The target was a YfbM family protein from Bacillus badius, with this sequence: MGMIASYHRISTEQLEHLIAQPEAVEIFLYETEEVSEKEVDIDKAWHGIYFLLTGEGELGAADSLAGDAILGGKPLGEDLGMGPCRYLSAAGVKEIADTLNSISASSLSARFDAKAFNEAEIYPMYSEWTEADKAYLLDNYEELVRYFAEAARHEEGMLLLIQ

The starting design was a three-helix minibinder of 88 residues: NNLTPGERAKLKLKTRLKLNMLLRNAKKSLAKIRAAGVKRPGDDEREKTYAEQIPVILKLRADLGNGKVDPVDAAAQAVEIIDKVIPP

A model of the two together, with the target as the first chain:
């Protein structure tokens, strides 16, 4: 199964509801087919961005606010395939947004090393990582930064999942 | 099949939610590929697959909702769609 990292802005009131009733998480996420402005995905770029941000090949291995942008926070509800959905409070979102704002795409570009990516077995494990693949990672990183900044501006929490 | 009526209702709901998840992901991915200035290797094949599978997912969801397909059969078909649109 291909694995896409998705992010859903959520009000504190809605988040408190889901924490109290975790069985409602899938309904909240998927009861409609409509994609709204309150969600984004970074496609299959999550592992590569995590490695660029942290130097670690395993999600959660780094003690890093920047790495927490990928799949940090606390578990919520049932396993959706790569573990449960996770959540961030509005305060957690603001901390991560501030951290990401200090890390430019150009600084991540300088960290890109195709050989290191292969050695760390970065998803989706291309046999050869290229400049086009780097651009793909950086474009998705910039969208993630903008999305966290937007959520922070609205004082919102976040649901994070890979599915 | 051996499901109770309650189990069938739960499977029907869970399958509908899975089909909606697939629709959302296929639509988002297709839009991104079509809007991209520089296409990546495999994007043409992914674009074709997503475009072909969206109507299949829509029909399966309609048939599930109208009772034209059994929830067990619909769940199995949803798994087959996942295997097509989400290669390793």
């Amino acid at each position: 199964m291909g694995m896409i990292a998705s992010y859903h802005r959520i009000s504190t009131e809605q988040l408190e509801h889901l924490i109290a009733q975790p069985e409602a998480v899938e309904i909240f996420l998927y009861e409609t087919e409509e994609v709204s402005e309150k969600e984004v995905d970074i496609d299959k770029a999550w592992h590569g961005i995590y490695f660029l941000l942290t130097g670690e090949g395993e999600l959660g291995a780094a003690d890093s606010l920047a790495g927490d942008a990928i799949l940090g926070g606390k578990p919520l509800g049932e396993d959706l395939g790569m573990g449960p959905c996770r959540y961030l409070s509005a305060a957690g979102v603001k901390e991560i947004a501030d951290t990401l704002n200090s890390i430019s795409a150009s600084s991540l570009s300088a960290r890109f090393d195709a050989k290191a990516f292969n050695e760390a077995e970065i998803y989706p494990m291309y046999s050869e990582w290229t400049e086009a693949d780097k651009a793909y990672l950086l474009d998705n990183y910039e969208e993630l930064v903008r999305y966290f900044a937007e959520a922070a501006r609205h004082e919102e929490g976040m649901l994070l999942l890979i599915q | 099949n051996n499901l109770t009526p309650g189990e069938r209702a739960k499977l029907k709901l869970k399958t509908r939610l899975k089909l909606n998840m697939l629709l959302r992901n296929a639509k988002k991915s297709l839009a991104k590929i079509r809007a991209a200035g520089v296409k990546r290797p495999g994007d043409d094949e992914r674009e074709k697959t997503y475009a072909e599978q969206i109507p299949v997912i829509l029909k399966l969801r309609a048939d599930l909702g109208n009772g034209k397909v059994d929830p067990v059969d619909a769940a199995a078909q949803a798994v087959e769609i996942i295997d097509k649109v989400i290669p390793p």

The site was largely acidic. The binder's first helix ran past target E26, E33, E39, D41 and E78, meeting them with lysines and arginines, while binder L17, N20 and M21 gathered around target Y30. The third helix and the tail after it lay against the target's N-terminal M1 and G2. All structures and effects on binding described here are computed predictions, and they may be mistaken.

The first variant combined K28R, R40K and I82H, and it scored above the starting design. In the first helix, R28 kept the lysine's salt bridges to target E39 and D41, a pair that probably suited its broad guanidinium group. In the third helix, H82 still rested on target M1 and added a hydrogen bond to the backbone of target G2, which an isoleucine side chain cannot make. Loop residue 40 lost its contact with target Y136. All three mutations were carried forward, their separate contributions unknown.

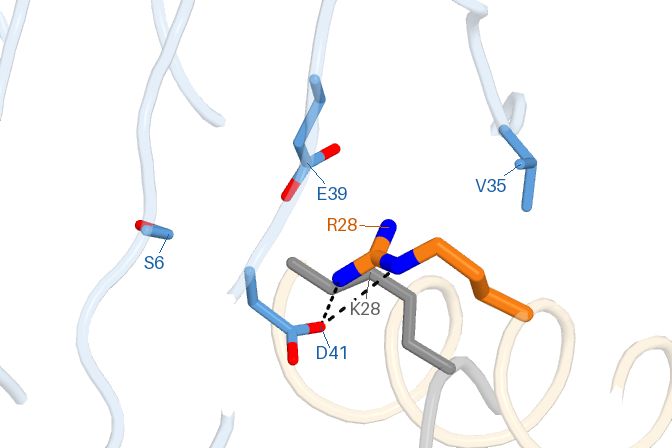
K28R beside target S6, V35, E39 and D41, with the old side chain in gray, the new one in orange and target residues in blue. Throughout, dashed lines are the polar contacts of just the one model drawn; the description keeps to bonds found in a majority of the models.

Adding N20S and N25Y in the first helix gave a variant that scored above the current lead. N25 had only grazed target I4 and D41, whereas the larger tyrosine packed against both and hydrogen-bonded to target D43. The short serine gave up asparagine's hydrogen bonds to the backbone of target Y30 and E31, so the gain at position 25 plausibly outweighed a loss at 20. This variant became the current lead.

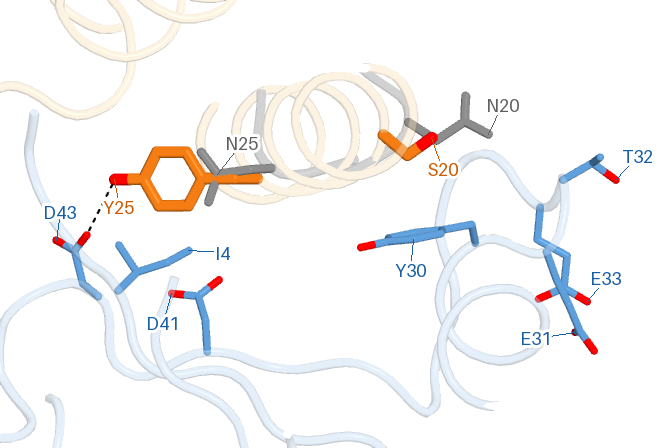
N20S and N25Y, with target I4, Y30 to E33, D41 and D43.

With K27Y, H82Y and P88Y, the design scored about level with the current lead. Y27 settled on target V35, and Y82 kept the histidine's contacts while adding a hydrogen bond to the backbone of target Q163. At the binder's tip, Y88 left target M1 for Y123, P124 and K44. The extra contacts brought no net advantage, and the mutations were not kept.

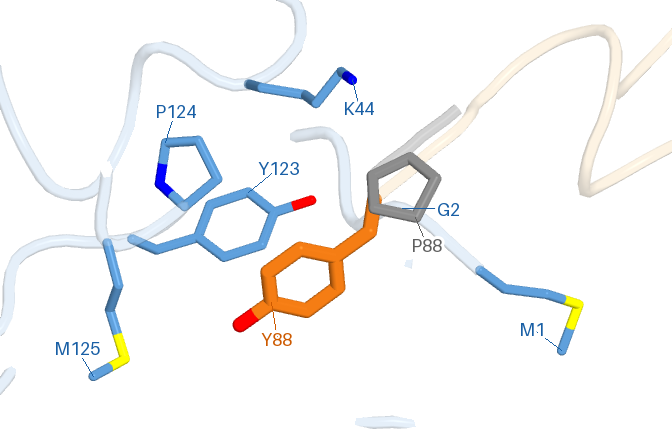
P88Y among target M1, K44, Y123 and P124.

The variant carrying K18F, L23K and H82Y scored far below the current lead. Neither F18 nor K23, both in the first helix, did more than brush the target, and Y82 still bonded to the backbone of target G2. The losses lay elsewhere: binder K14, K40 and D83 gave up polar contacts with target E26, D139 and M1, respectively. Since H82Y had just been tolerated, suspicion fell on the other two mutations, though their own contacts did not explain the drop.

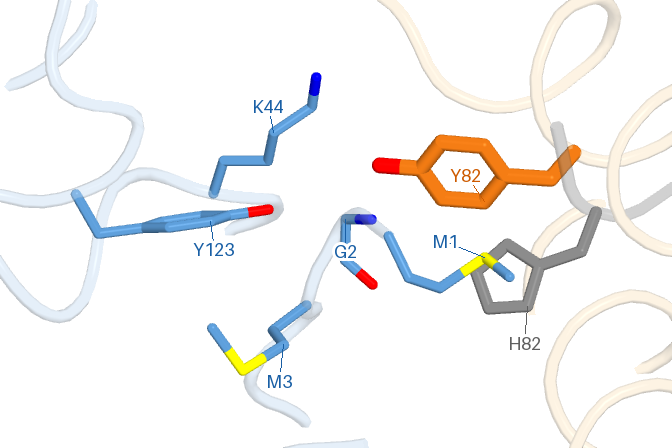
H82Y with target M1, G2, M3, K44 and Y123.

L13R, R24L and P88D together also scored far below the current lead. From the middle of the first helix, R24 had formed a salt bridge with target E39 and a hydrogen bond to the backbone of target L29, and a leucine side chain can supply neither. L13 had made no lasting contact, and P88 had leaned on target M1. The variant could not be placed reliably on the target, with the missing arginine the likeliest cause.

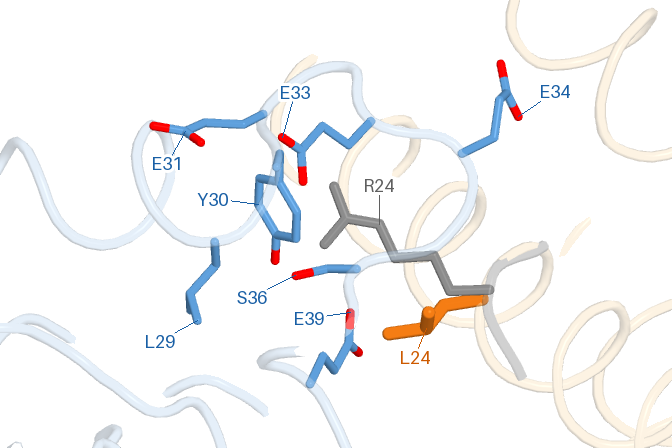
R24L laid onto the current lead's pose, near target L29, Y30 and E39.

A variant with K14H, V79Y and P88H scored neither clearly above nor below the current lead, which stayed in place. H14 traded the lysine's salt bridges to target E26 and E78 for a hydrogen bond to E26. Y79 lay on target M1 as the valine had, and H88 reached target Y123 as well as M1. These positions appeared to allow some latitude, although gains and losses may have cancelled.

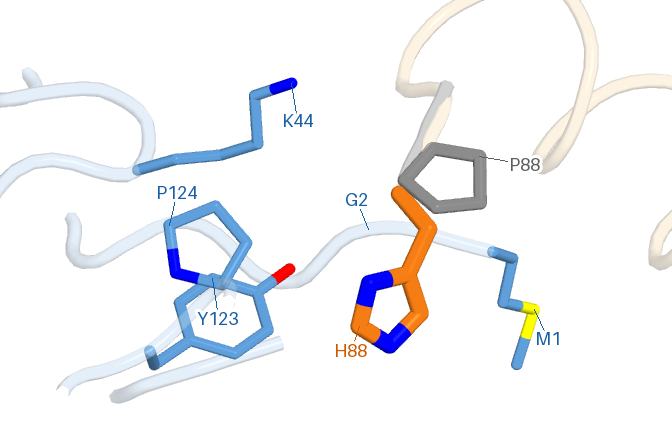
P88H beside target M1, K44, Y123 and P124.

The combination of L17I, H82L and P87Q scored below the current lead. I17 packed against target E26, but L82 could not make the histidine's hydrogen bond to target G2, and Q87 lost the bond from the proline's backbone to target K44. Binder D83 also came away from target M1. A looser fit around the target's N terminus may account for the result.

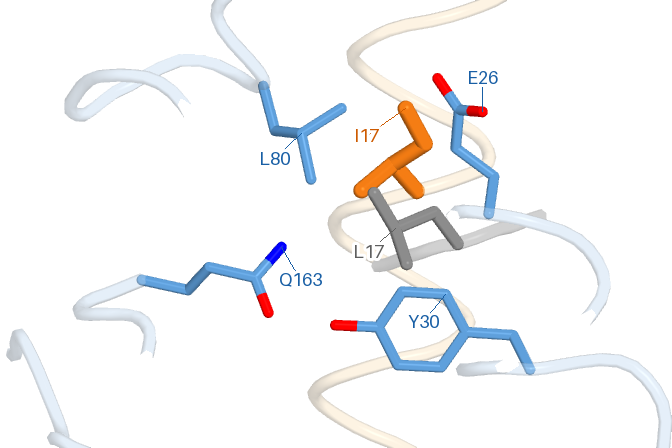
L17I with target E26, Y30, L80 and Q163.

When K10Y, K32R and H82Y were introduced, the design scored far below the current lead. No dependable pose emerged. The two lysines had formed salt bridges toward opposite ends of the first helix, K10 with target E78 and K32 with target E143. Because arginine preserves the charge and Y82 had been tolerated once, removing the charge at position 10 was a reasonable suspect, though an unproven one.

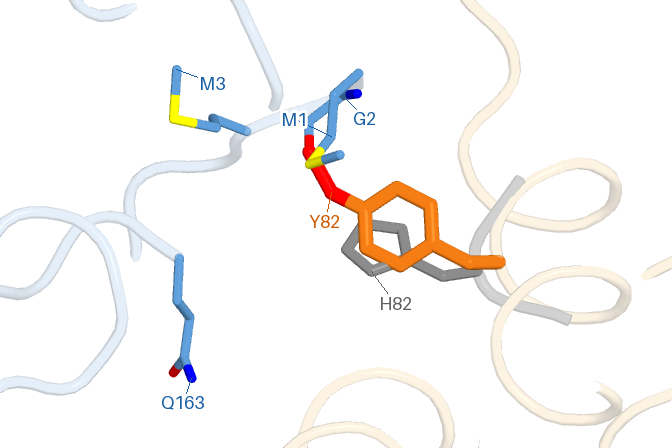
H82Y with target M1, G2, M3 and Q163.

R24V, Y25K and P87E produced a variant that scored far below the current lead, and its position on the target was uncertain. Valine removed the charge that had paired with target E39, and lysine replaced the ring that had covered target I4 and D41. Glutamate added an acid to the tail, where proline had bonded to target K44. Stripping two neighboring interface side chains from the first helix probably did most of the harm.

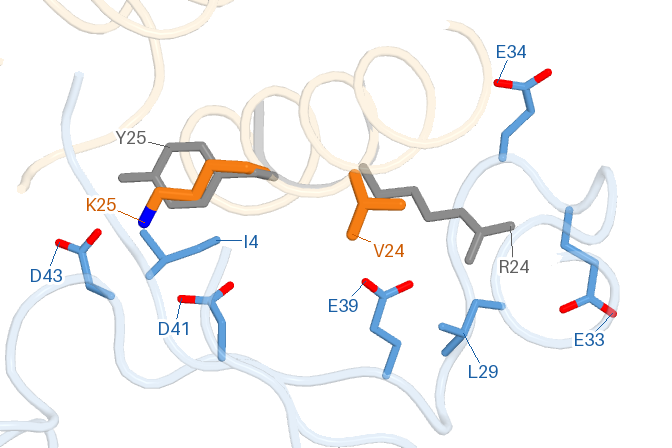
R24V and Y25K superimposed on the current lead's pose, with target I4, L29, E39, D41 and D43.

The set L17Y, H82E and I86E scored far below the current lead. The binder was modelled in a different pose, with Y17 among target L59, G60, L71 and M82 and hydrogen-bonded to target R86. Neither glutamate held a stable contact, whereas H82 and I86 had both bonded to target G2. New acids may have been unwelcome near an acidic surface, and the tyrosine's contacts in another pose were no sign of a better design.

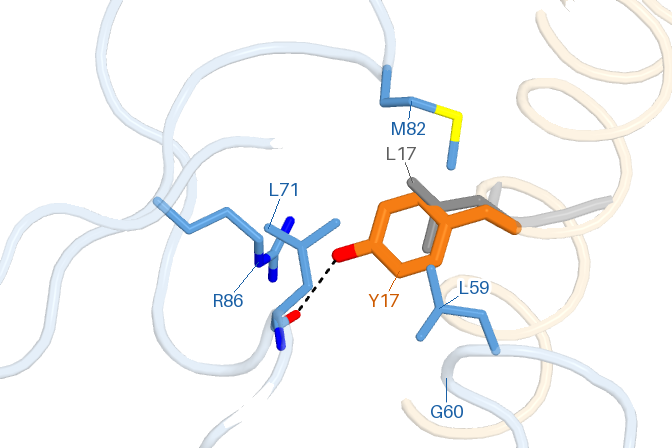
L17Y with target L59, G60, L71, M82 and R86, the earlier binder laid onto the variant's pose.

Paired with H82L, R28Y scored far below the current lead and left the binder without a well-defined pose. R28 had bridged target E39 and D41, and a neutral tyrosine cannot balance those carboxylates. Leucine again removed the side chain that bonded to target G2, but an earlier variant containing it had kept a pose and fallen less far. That comparison pointed toward position 28.

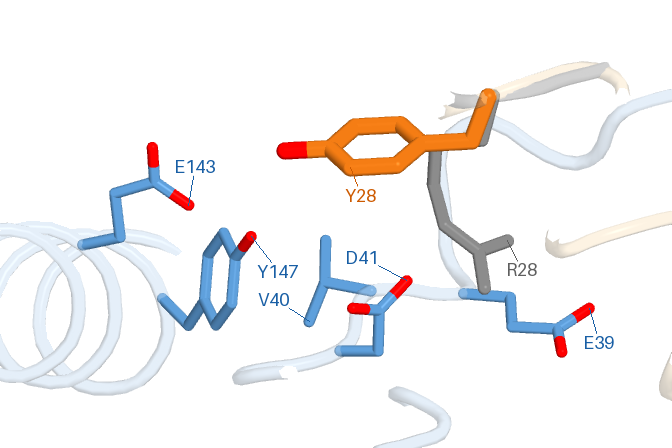
R28Y laid onto the current lead's pose, near target E39, D41, E143 and Y147.

The variant with R24Y, K27F and K32N likewise scored far below the current lead. It lacked three positive charges along the first helix, and no trustworthy complex was predicted. K27 had only skimmed target E34, but R24 and K32 had paired with target E39 and E143. Aromatic bulk appeared to be a poor substitute for charge along this face.

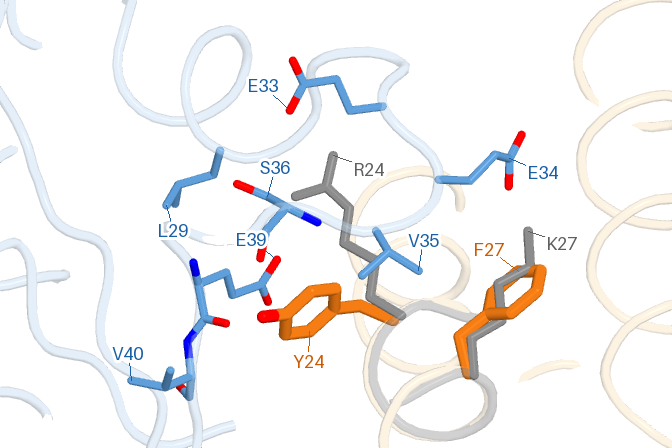
R24Y and K27F overlaid on the current lead's pose, with target L29, E34, V35 and E39.

R24Q, L58K and H82R, made together, scored far below the current lead, again with no reliable placement. Glutamine can donate hydrogen bonds, but it is shorter than arginine and cannot form a salt bridge with target E39. The other mutations clouded this reading. L58, in the second helix, had no stable target contact and may have supported the binder's fold, while R82 put a longer, charged side chain where histidine had fitted against target M1.

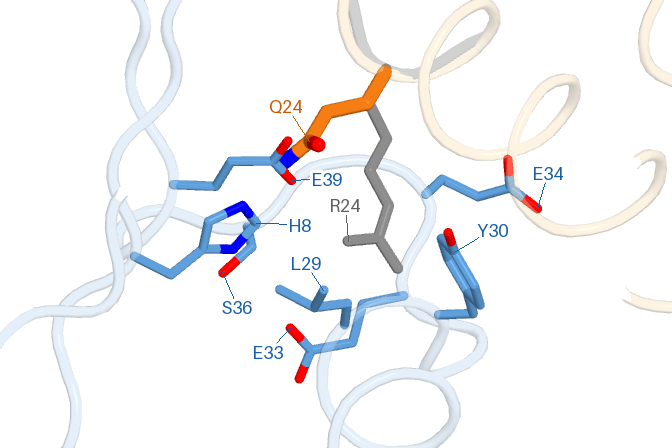
R24Q placed in the current lead's pose, among target H8, L29, Y30 and E39.

With K10R, R28Q and K40I, the design scored far below the current lead. R10 maintained the salt bridge to target E78. Q28, however, merely rested on target V35, its predecessor's bridges to target E39 and D41 gone, and I40 lost the lysine's bridge to target D139. The loss of these charge pairs was the most direct explanation.

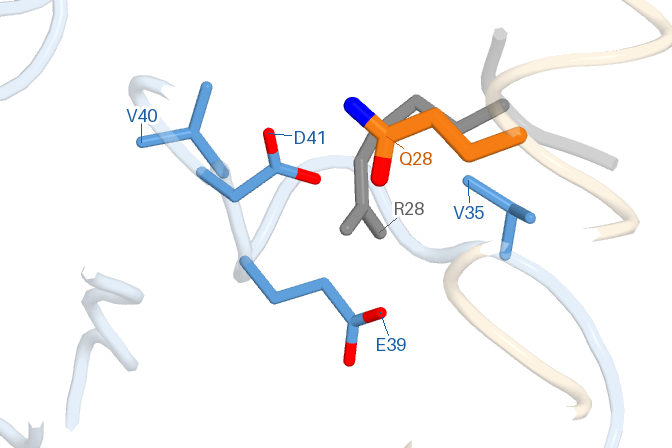
R28Q beside target V35, E39, V40 and D41.

A variant bearing K10G, Y25F and R28I scored far below the current lead and could not be positioned with confidence. Each mutation removed a polar group: the amine that had met target E78, the hydroxyl suited to target D43, and the guanidinium between target E39 and D41. Glycine also tends to destabilize helices. Any of these could have contributed, though the outcome matched the other neutral replacements of R28.

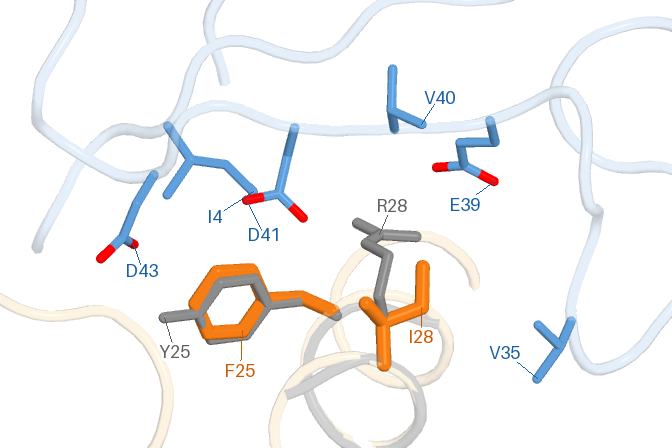
R28I and Y25F laid onto the current lead's pose, with target I4, E39, D41 and D43.

K14A, L17F and M21V, all in the first helix, scored below the current lead. F17 packed against target E26 and Y30 more fully than the leucine had, and V21 touched target Y30 as well as Q163. Alanine, however, left nothing in place of the salt bridges to target E26 and E78. The added packing apparently failed to make up for that loss.

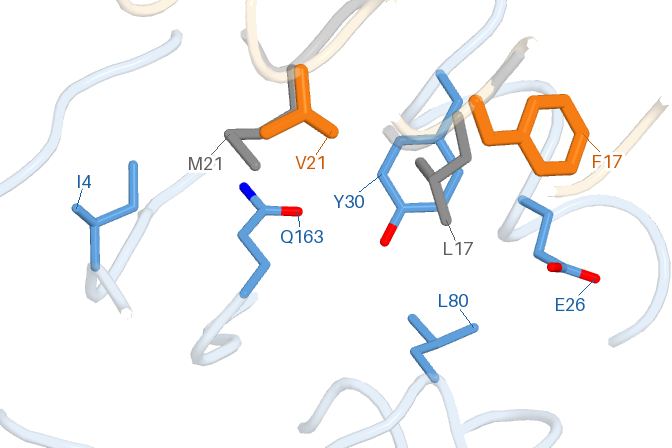
L17F and M21V with target I4, E26, Y30, L80 and Q163.

The variant combining K10R, S20N and K40R scored above the current lead. R10 kept the pairing with target E78, and R40 exchanged a salt bridge to target D139 for packing on target Y136. The restored N20 regained its hydrogen bonds to the backbone of target Y30 and E31 and lay against target T32 and E33, now with Y25 also present. This was the clearest structural gain, although no variant tested it alone. All three mutations passed into the current lead.

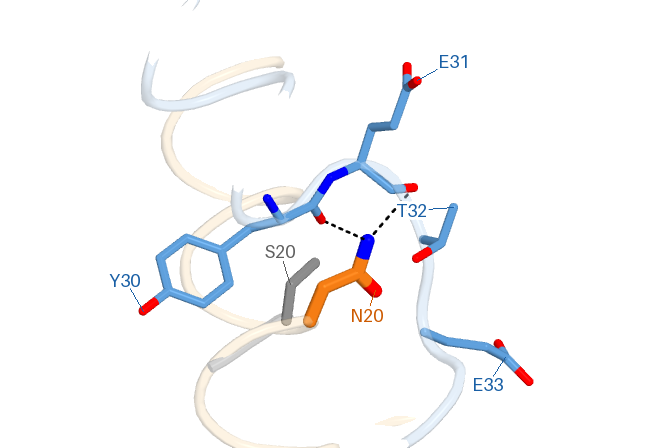
S20N alongside target Y30, E31, T32 and E33.

On that background, K27M and I86Y scored below the current lead. M27 rested on target V35 just as the lysine had. Y86 reached target Q163 but lost the backbone-to-backbone hydrogen bond with target G2, and binder H82 and D83 lost their bonds to the target's N terminus too. The larger ring may have pushed this segment out of register. Farther away, the salt bridge from binder R10 to target E78 also disappeared.

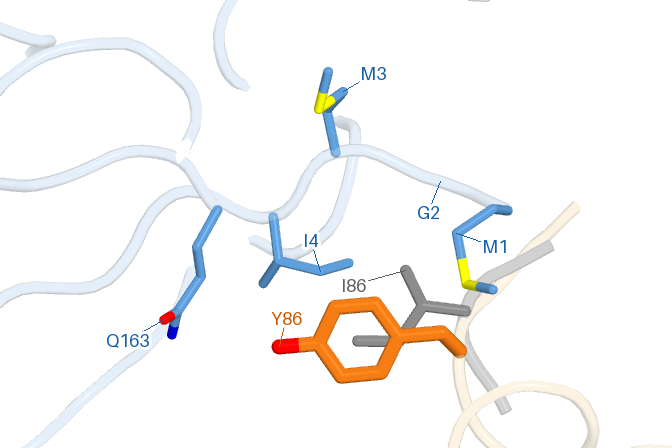
I86Y among target M1, G2, M3, I4 and Q163.

The best design was therefore the one produced by K10R, S20N and K40R. With positions 20 and 40 back to their original residues, it differed from the start by K10R, N25Y, K28R and I82H. It scored far above the starting design, and its interface was predicted with confidence.

Its sequence was: NNLTPGERARLKLKTRLKLNMLLRYAKRSLAKIRAAGVKRPGDDEREKTYAEQIPVILKLRADLGNGKVDPVDAAAQAVEIHDKVIPP

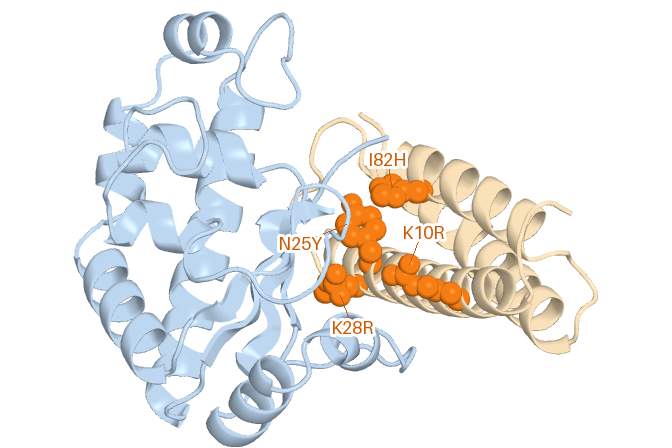
The whole final complex, with the target in pale blue, the binder in pale orange and the side chains that differ from the start as orange spheres.

The predictions favored, above all, a positively charged first helix, with R24 and R28 facing target E39 and D41. Every variant with a neutral residue at either position scored far below its lead, although each carried other mutations. Basic residues at 10, 14 and 32 extended the charge pairing. Between them, the preferred arrangement had asparagine at 20 to bond with the target backbone, leucine and methionine at 17 and 21 around target Y30, and tyrosine at 25 to cover target I4 and reach D43.

At the target's N terminus, the predictions favored a side chain at binder position 82 that could both pack and hydrogen-bond, such as histidine, together with isoleucine at 86 and its backbone bond to target G2. Binder positions 27, 79 and 88 appeared more permissive. The changes to avoid were neutralizing the central arginines, placing acids at 82 and 86, and adding bulk at the expense of existing salt bridges or backbone hydrogen bonds.